# Substitutions in a minibinder against a Eubacteriales LVIVD repeat-containing protein

Target sequence, possibly a single domain of the protein: MNMIGIVEVTDPSNPSLISVLPYPEVPEGYTHGQNFNIVDGVRCPFGPHNMFDAMGPDWYECRTDRIYNAYFNAGLRIYDVSDPFVPKEIAYFLPPDPEKDLFNNADGTLVPGPRVAITEDVLVDDRGYIYVDTYMDGVYILKCTC

Starting binder, 69 residues: PPGLTPAQRRRLEERMVERVREYQEETGLADYIRRNRIILIVYRFDPEQLPDGDFDVDILSYRLLTPPQ

Predicted complex (target, then binder):
């Protein structure tokens, strides 16, 4: 199980773990199991992946109180970190189940796997639109009402 | 979050210091922190390797989580 920690490094020789982001929980009515690690009875490579880097181009969302993370089969996770000692999950997006249960293997061939969307990347523009890239299922465009 | 004992937390902190030092030497992160007064860096870690195994800490992002004042 992979988690995200917030580390304070004001002194680079003395980093300190000050909190851990809330662990993603399956939503009410989730049909693929009781957690994201075991999906339809199969161990899934669950974990946090790409995080939106607000330090990019000028047209990126530029705020310091939020984290947007692509969390593989746990979808997009959005956190309020205005108090970095007490991070809170404020929203999530689970893309719909894909029509095909395809995964790549090490030789680049596709093999059947659990039929769940895999969230791989996230970008937020300066209007607040969120672009969620999924494995072989396209891009979703969202606006958080949070 | 559930599941981190004091021993697991100490081992995680030890590995974080080690990883930050390596990253600073390669990338100049310390210079960025001084110029930008970064208080927080976001890490990914695998608690399944704690406390007994070797484990990795990846830097997912570094950024200013609190505006400089």
């Amino acid at each position: 199980m992979n988690m995200i920690g917030i580390v304070e490094v004001t002194d680079p020789s003395n980093p300190s773990l000050i909190s851990v982001l809330p662990y993603p929980e399956v939503p009410e009515g989730y049909t693929h199991g009781q957690n994201f690690n075991i999906v339809d009875g199969v161990r899934c490579p669950f974990g946090p992946h790409n995080m939106f880097d607000a330090m990019g181009p000028d047209w990126y969302e530029c705020r310091t109180d939020r984290i947007y993370n692509a969390y593989f089969n746990a979808g997009l996770r959005i956190y309020d970190v205005s108090d970095p000692f007490v991070p809170k999950e404020i929203a999530y997006f689970l893309p719909p189940d894909p029509e095909k249960d395809l995964f790549n293997n090490a030789d680049g061939t596709l093999v059947p796997g659990p039929r769940v969307a895999i969230t791989e990347d996230v970008l937020v523009d300066d209007r607040g639109y969120i672009y969620v890239d999924t494995y072989m299922d396209g891009v979703y465009i969202l606006k958080c009402t949070c | 979050p559930p599941g981190l004992t004091p021993a697991q937390r100490r081992r995680l902190e030890e590995r974080m210091v080690e990883r930050v030092r390596e990253y600073q030497e390669e990338t100049g992160l310390a210079d960025y922190i001084r110029r930008n007064r970064i208080i927080l860096i976001v890490y990914r870690f695998d608690p399944e390797q704690l406390p007994d195994g070797d484990f990795d800490v990846d830097i997912l992002s570094y950024r200013l989580l609190t505006p400089p004042q």

The site on the target comprised a largely hydrophobic strand from Met3 to Glu8, the loop from Val9 to Pro15, and nearby Leu17 and Ile18. It also took in the N-terminus and a surface including Pro48, Met51, Asp53, Met55, Ile67 and Pro84.

All structures and effects on binding were computed, and none was measured. Each variant was built on the best design so far, the incumbent, and compared with it. The starting binder could not be placed reliably on the target.

## Ile39Glu

Ile39Glu, in a binder loop, greatly improved the modelled interface, and the variant became the incumbent. The binder now had a defined position, with the backbone of Glu39 hydrogen-bonded to that of target Val9. Such a bond does not require a carboxylate, so the benefit may have been indirect, perhaps through a loop conformation that β-branched isoleucine disfavored.

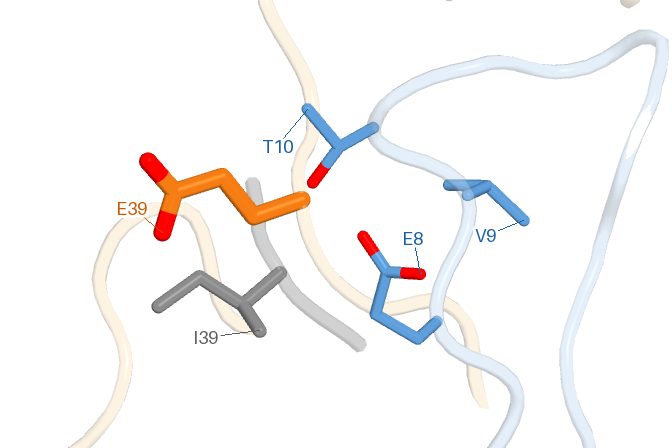
Ile39Glu, with the old side chain in gray, the new one in orange, and target Glu8, Val9 and Thr10 in blue. In every panel, a dashed line is a polar contact in that particular model; only those that persist from model to model count as bonds in the text.

## Ala30Leu, Phe45Tyr and Gln69Arg

Together, Ala30Leu, Phe45Tyr and Gln69Arg were predicted to be strongly deleterious and were dropped. Ala30, in the binder's second helix, had rested on target Pro12. Phe45, in its first strand, had paired backbones with target Met3 and lain against Gly5, while the terminal Gln69 had no stable contact. The variant lost its defined placement. Burying a tyrosine hydroxyl could have been costly, but no substitution was tested alone.

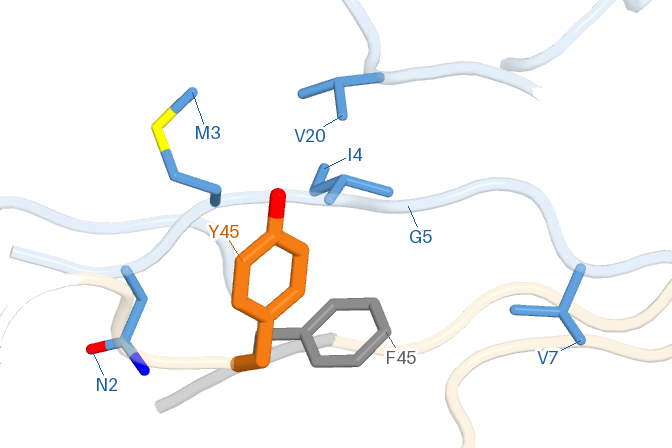
Phe45Tyr beside target residues including Met3, Ile4, Gly5 and Val7.

## Arg21Tyr, Ile38Trp and Pro68His

The modelled interface deteriorated sharply with Arg21Tyr, Ile38Trp and Pro68His, so the incumbent stayed. Arg21, in the binder's first helix, had lain against target Ser13 and Pro15. In the binder's loops, Ile38 had only grazed target Val9 and Thr10, and Pro68 had no lasting partner. No reliable complex emerged, possibly because the new rings crowded the target loop, though their effects could not be separated.

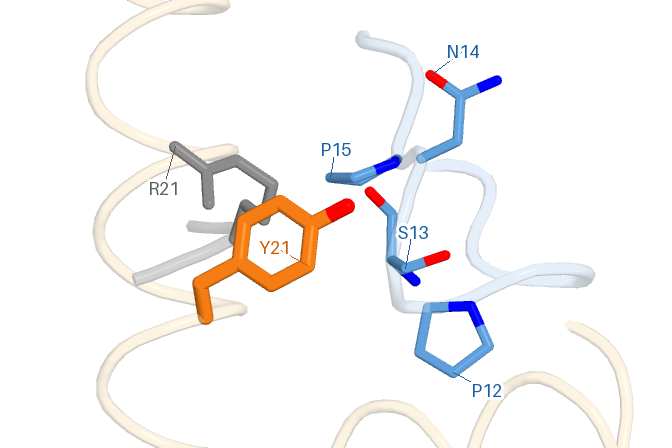
Arg21Tyr overlaid on the earlier design's pose, with target Pro12, Ser13, Asn14 and Pro15.

## Tyr43Leu

With Tyr43Leu in its first strand, the binder was predicted to bind much more weakly, and the variant was set aside. Leucine kept both the backbone hydrogen bond with target Gly5 and the contact with Val7. Elsewhere, binder Leu12 and Met16 left target Met3 and binder Val20 left target Val7, while binder residues 45 to 47 gained contacts at the target's N-terminus. The local contacts did not explain the penalty.

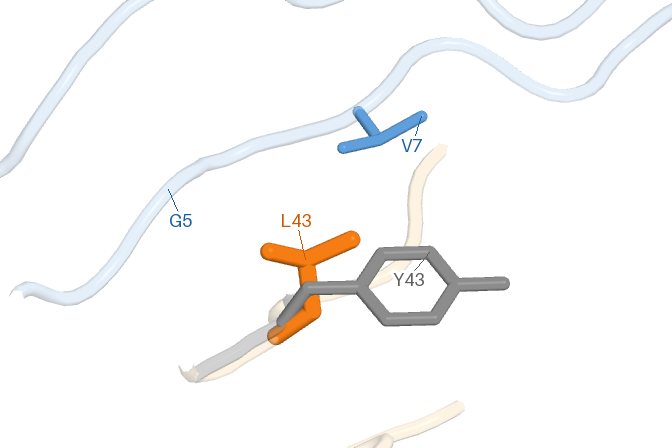
Tyr43Leu with target Gly5 and Val7.

## Arg34Phe

Arg34Phe, in the binder's second helix, was predicted to be highly deleterious and was not kept. Arginine had leaned on target Pro12, and this substitution alone left the binder without a dependable position. A flexible, polar side chain probably suited the edge of the target loop better than a rigid, nonpolar ring.

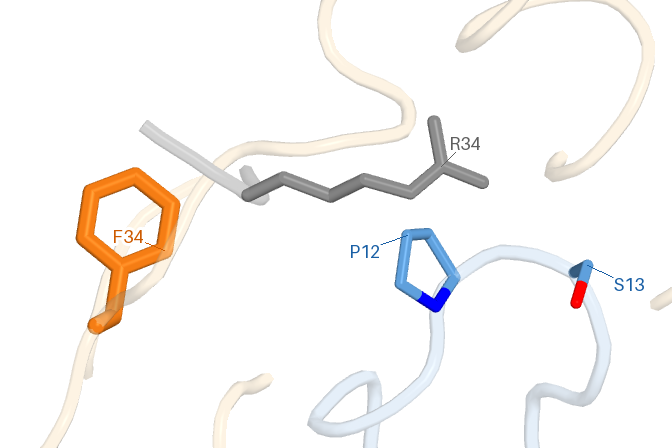
Arg34Phe overlaid on the earlier design's pose, near target Pro12 and Ser13.

## Glu39Ala, Leu40Val and Asp46Leu

Combining Glu39Ala, Leu40Val and Asp46Leu made the modelled interface much worse, and all three were discarded. The strand pairing slipped by two residues: binder position 39 bonded to target Val7 instead of Val9, binder Ile41 moved from target Val7 to Gly5, and binder Arg37 took over target Val9.

Binder Leu40 had touched target Ile6, Glu8 and Pro84, whereas valine met Met51 and Ile67. Binder position 46 lost target Asn2. Backbone hydrogen bonds can form in several registers, and the side chains presumably fitted this one less well.

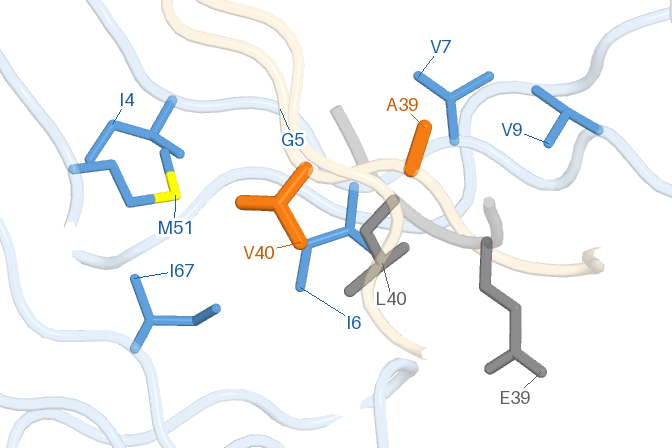
Leu40Val and Glu39Ala, with the old binder overlaid on the new pose, near target Val7, Val9, Met51 and Ile67.

## Asp56Lys

Asp56Lys was predicted to be beneficial and joined Glu39 in the incumbent. Neither residue at this position in the binder's second strand touched the target consistently. New contacts appeared elsewhere, between binder Pro47 and target Met3, and between binder Arg63 and target Met51 and Asp53. The charge reversal may have acted through the binder's conformation or through longer-range electrostatics.

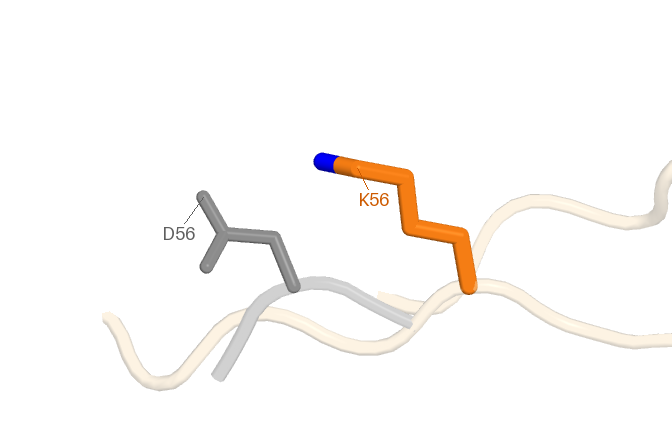
Asp56Lys, with the old binder overlaid on the new pose and no target residue close enough to draw.

## Ile33Val, Arg44Met and Leu60Phe

The set of Ile33Val, Arg44Met and Leu60Phe was predicted to be neutral and was not adopted. In the binder's second helix, valine touched target Val9 and Pro12 as isoleucine had. Binder Met44 gave up arginine's hydrogen bond to the target Pro48 backbone, but stayed against Pro48 and His49 and also reached Ile4 and Met51. Binder Phe60 settled against target Asn2, which leucine had only brushed. Gains and losses may have cancelled.

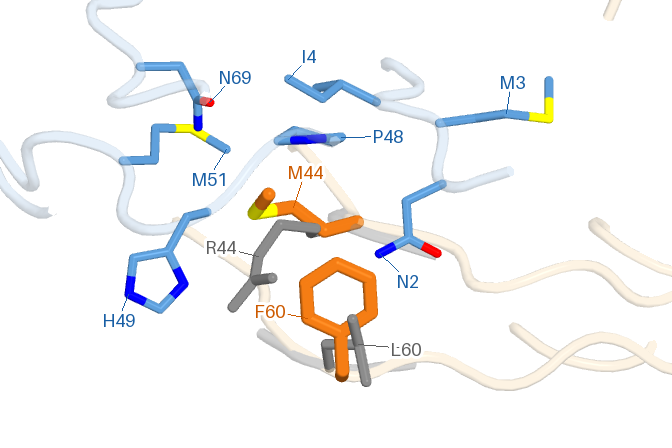
Arg44Met and Leu60Phe among target residues including Asn2, Ile4, Pro48, His49 and Met51.

## Ile33Val

On its own, Ile33Val was predicted to weaken binding greatly, so isoleucine stayed. Valine still reached target Val9 and Pro12, but binder Arg21 and Arg34 lost their interactions with target Ser13, and binder Arg44 left target His49. The shorter side chain may have changed how the helix sat on the target loop. The previous variant suggested that Arg44Met, Leu60Phe or both could compensate.

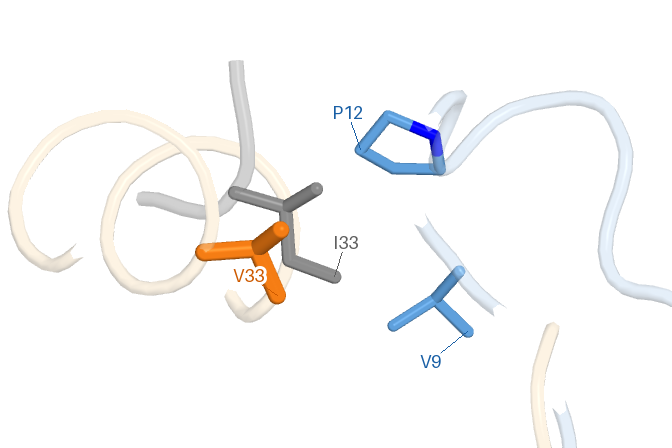
Ile33Val with target Val9 and Pro12.

## Tyr43Leu on the Lys56 background

Repeated on the incumbent carrying Lys56, Tyr43Leu left the modelled interface about as good as before and was not retained. Leucine again preserved the backbone bond to target Gly5 and the contact with Val7. Binder Gln24 gained target Pro12 as Ala30 lost it, while binder Pro2 and Arg34 parted from target Tyr23 and Ser13, respectively. The cost of removing the ring apparently depended on the background.

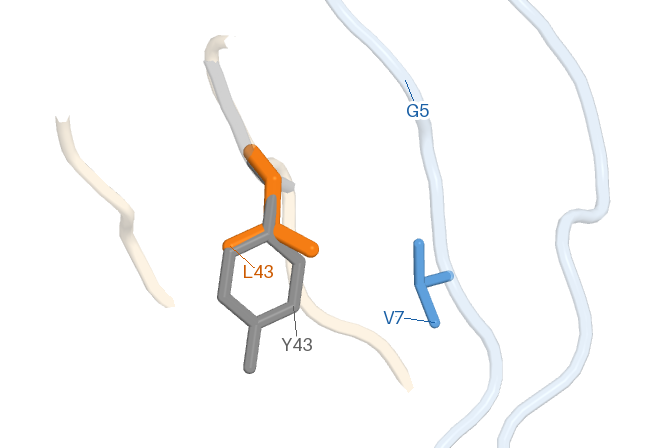
Tyr43Leu next to target Gly5 and Val7.

## Arg34Phe, Ile41Thr and Leu65Asp

A variant with Arg34Phe, Ile41Thr and Leu65Asp was predicted to bind far more weakly and was rejected. Binder Arg34 had touched target Pro12 and hydrogen-bonded to Ser13. Binder Ile41 had paired with target Val7 and covered Val9, and binder Leu65 had nestled among target Ile6, Thr64 and Val81.

No convincing complex remained. Polar replacements would be expected to suit those largely nonpolar surfaces poorly, but Arg34Phe alone had already abolished reliable placement, so their share was unknown.

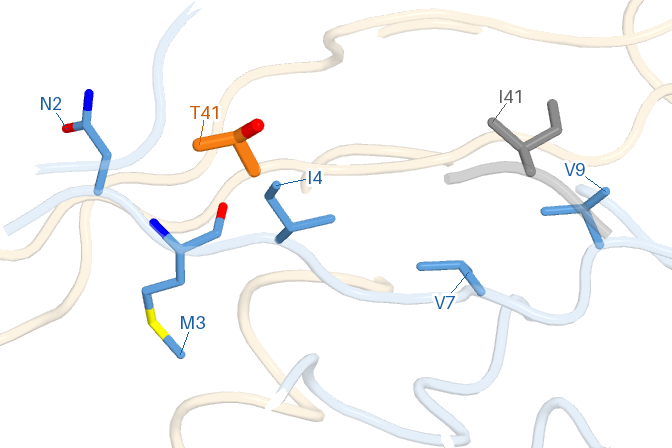
Ile41Thr overlaid on the earlier design's pose, with target residues including Val7 and Val9.

## Glu39Leu, Leu40Tyr and Pro47Ala

Glu39Leu, Leu40Tyr and Pro47Ala were jointly predicted to be neutral, leaving the incumbent in place. Binder Leu39 kept the backbone bond with target Val9, which suggested that a charge was not essential there. Binder Tyr40 retained target Ile6, Glu8 and Pro84 and added Ile18. At binder position 47, alanine, which has the backbone NH that proline lacks, traded contacts with target Met1 and Met3 for a backbone hydrogen bond with Met1.

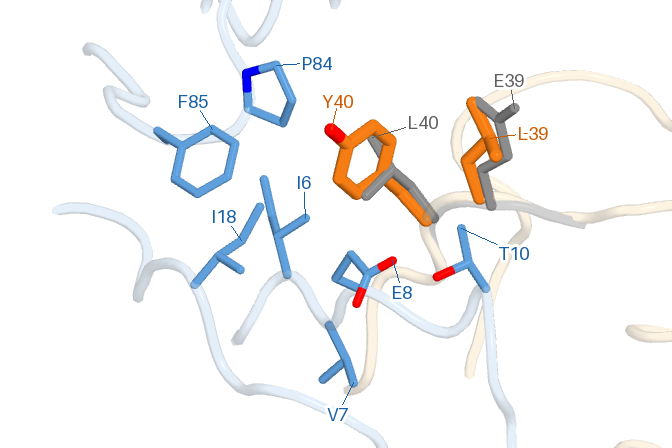
Leu40Tyr and Glu39Leu near target residues including Ile6, Glu8, Ile18 and Pro84.

## Leu40Gln

Predicted binding was essentially unchanged by Leu40Gln, which was not carried forward. In the binder's first strand, glutamine kept target Glu8 and Pro84 and exchanged Ile6 for Ile18. This mix of charged and nonpolar neighbors may explain why a polar side chain could stand in for leucine.

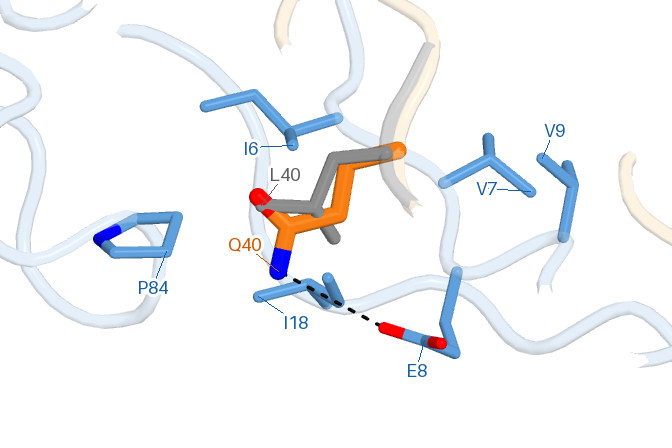
Leu40Gln with target residues including Ile6, Glu8, Ile18 and Pro84.

## Val42Ile, Asp46Glu and Ile59Val

The modelled interface improved with Val42Ile, Asp46Glu and Ile59Val, and all three entered the incumbent. In the binder's first strand, position 42 still met target Met51 and Ile67, and position 46 still met target Asn2. Position 59, in its second strand, remained without a steady partner.

Binder Val17 gained target Leu17, binder Phe45 gained side-chain contact with target Met3, and binder Arg63 formed a hydrogen bond to the target Met51 backbone. Isoleucine at 42 may have filled its hydrophobic niche more fully, but no variant isolated that effect.

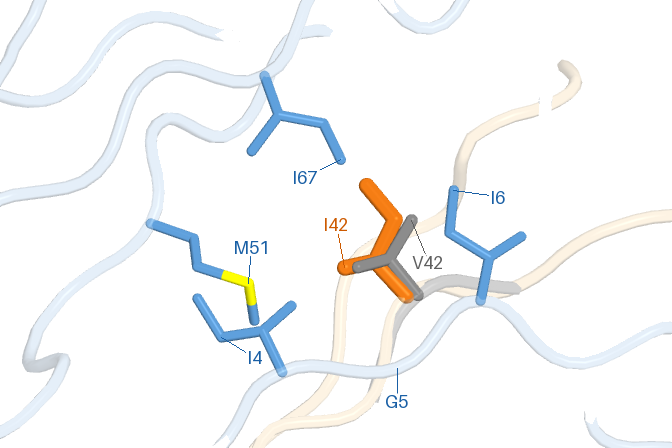
Val42Ile with target Ile4, Gly5, Ile6, Met51 and Ile67.

## Met16Val

Met16Val, in the binder's first helix, was predicted to be deleterious and was dropped. Methionine had spanned target Met3 and Leu17, whereas valine reached only Met3. Binder Val17 also lost target Leu17, amid other gains and losses. Valine was probably too short to bridge this patch, and it is also less favorable in helices.

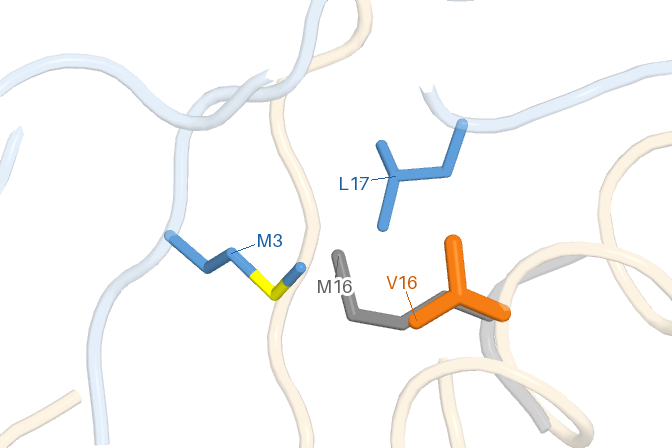
Met16Val with target Met3 and Leu17.

## Ala30Phe

Ala30Phe made little difference to predicted binding, and alanine was kept. From the binder's second helix, the ring touched target Ser13 as well as the original partner, Pro12. Binder Ile38 gained target Val9, but binder Arg21 lost target Ser13 and binder Val17 lost target Leu17. There appeared to be room for bulk here, though no net reward.

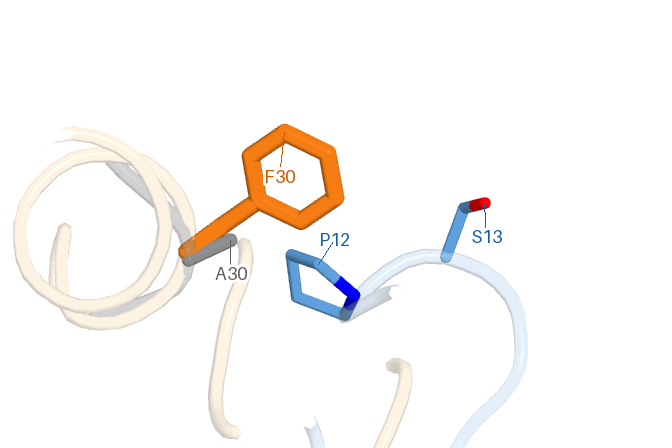
Ala30Phe beside target Pro12 and Ser13.

## Arg63Lys

The Arg63Lys variant was predicted to bind more weakly and did not replace the incumbent. Lysine, in the binder's second strand, stayed against target Met51 and Asp53 and added Phe52, but lost the hydrogen bond to the Met51 backbone. Binder Leu64 and Pro67 also came away from target Met55. Since the charge was conserved, arginine's reach and hydrogen-bonding geometry probably mattered.

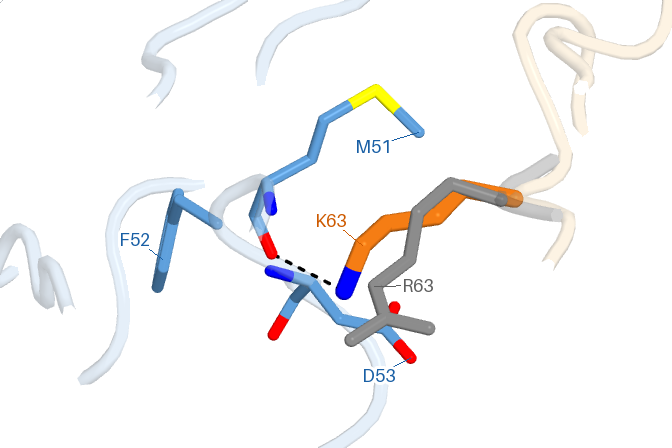
Arg63Lys with target Met51, Phe52 and Asp53.

## Glu13Thr

With Glu13Thr the modelled interface deteriorated, so glutamate remained. Both residues touched target Leu17 from the binder's first helix, but binder Val17, one turn along, lost its contact with that leucine. Threonine's lower helix propensity may have disturbed this stretch.

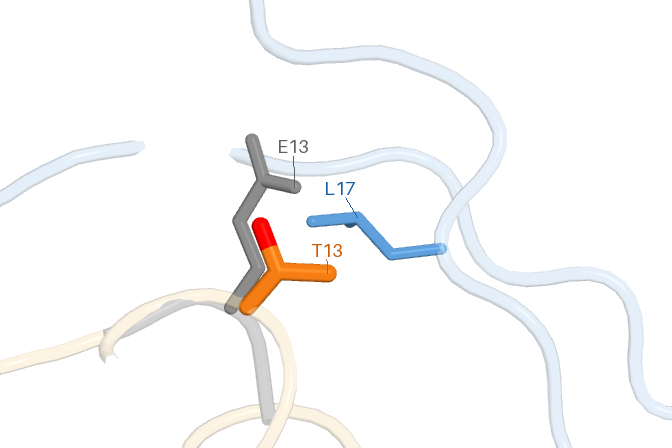
Glu13Thr next to target Leu17.

## Phe45Ile

Phe45Ile, in the binder's first strand, was predicted to be deleterious and was not adopted. Isoleucine preserved the backbone bond and side-chain contact with target Met3. Despite gains elsewhere, binder Met16, Val20 and Leu40 lost target Met3, Val7 and Ile6, respectively. The phenyl ring may have helped seat the first helix and strand together on the target.

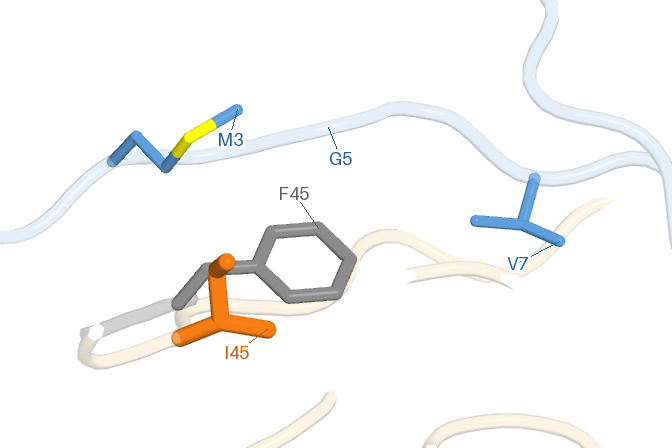
Phe45Ile with target Met3, Gly5 and Val7.

## The final design

The best design carried Ile39Glu, Val42Ile, Asp46Glu, Asp56Lys and Ile59Val: PPGLTPAQRRRLEERMVERVREYQEETGLADYIRRNRIELIIYRFEPEQLPDGDFKVDVLSYRLLTPPQ

Its interface was predicted with confidence and was greatly improved over the start.

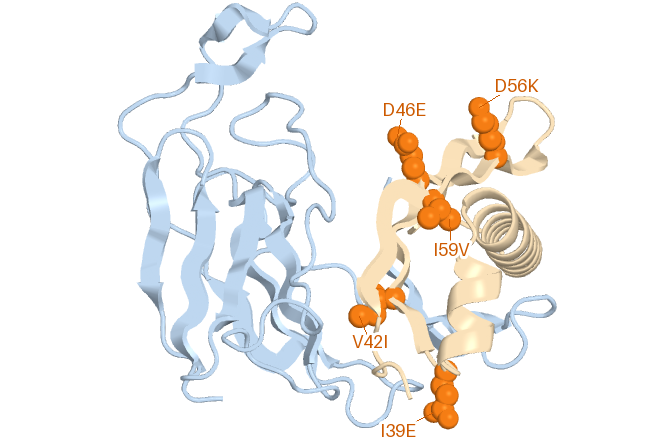
The whole final complex, with the target in pale blue, the binder in pale orange, and side chains that differ from the start as orange spheres.

## What the predictions favored against this target

The predictions favored a binder that paired with the target's N-terminal strand, with the backbones of binder positions 39, 41, 43 and 45 bonded to target Val9, Val7, Gly5 and Met3. Hydrophobic side chains accompanied this pairing, including binder Ile41 on target Val9 and binder Ile42 against target Met51 and Ile67. Glutamate was far better than isoleucine at binder position 39, and phenylalanine better than isoleucine at 45. Tyrosine was the safer choice at 43.

Around the strand, the models preferred side chains with reach: binder Met16 across target Met3 and Leu17, binder Glu13 beside that leucine, and binder Ile33 and Arg34 at target Pro12. Binder Arg63 supplied a hydrogen bond to the target Met51 backbone that lysine did not. Away from the contacts, lysine was favored over aspartate at binder position 56, while at the interface Phe30 and Gln40 were tolerated without benefit.

The changes to avoid in the binder, by these predictions, were short β-branched residues at 13 and 16, valine alone at 33, phenylalanine at 34, lysine at 63, and combinations that shifted the strand register.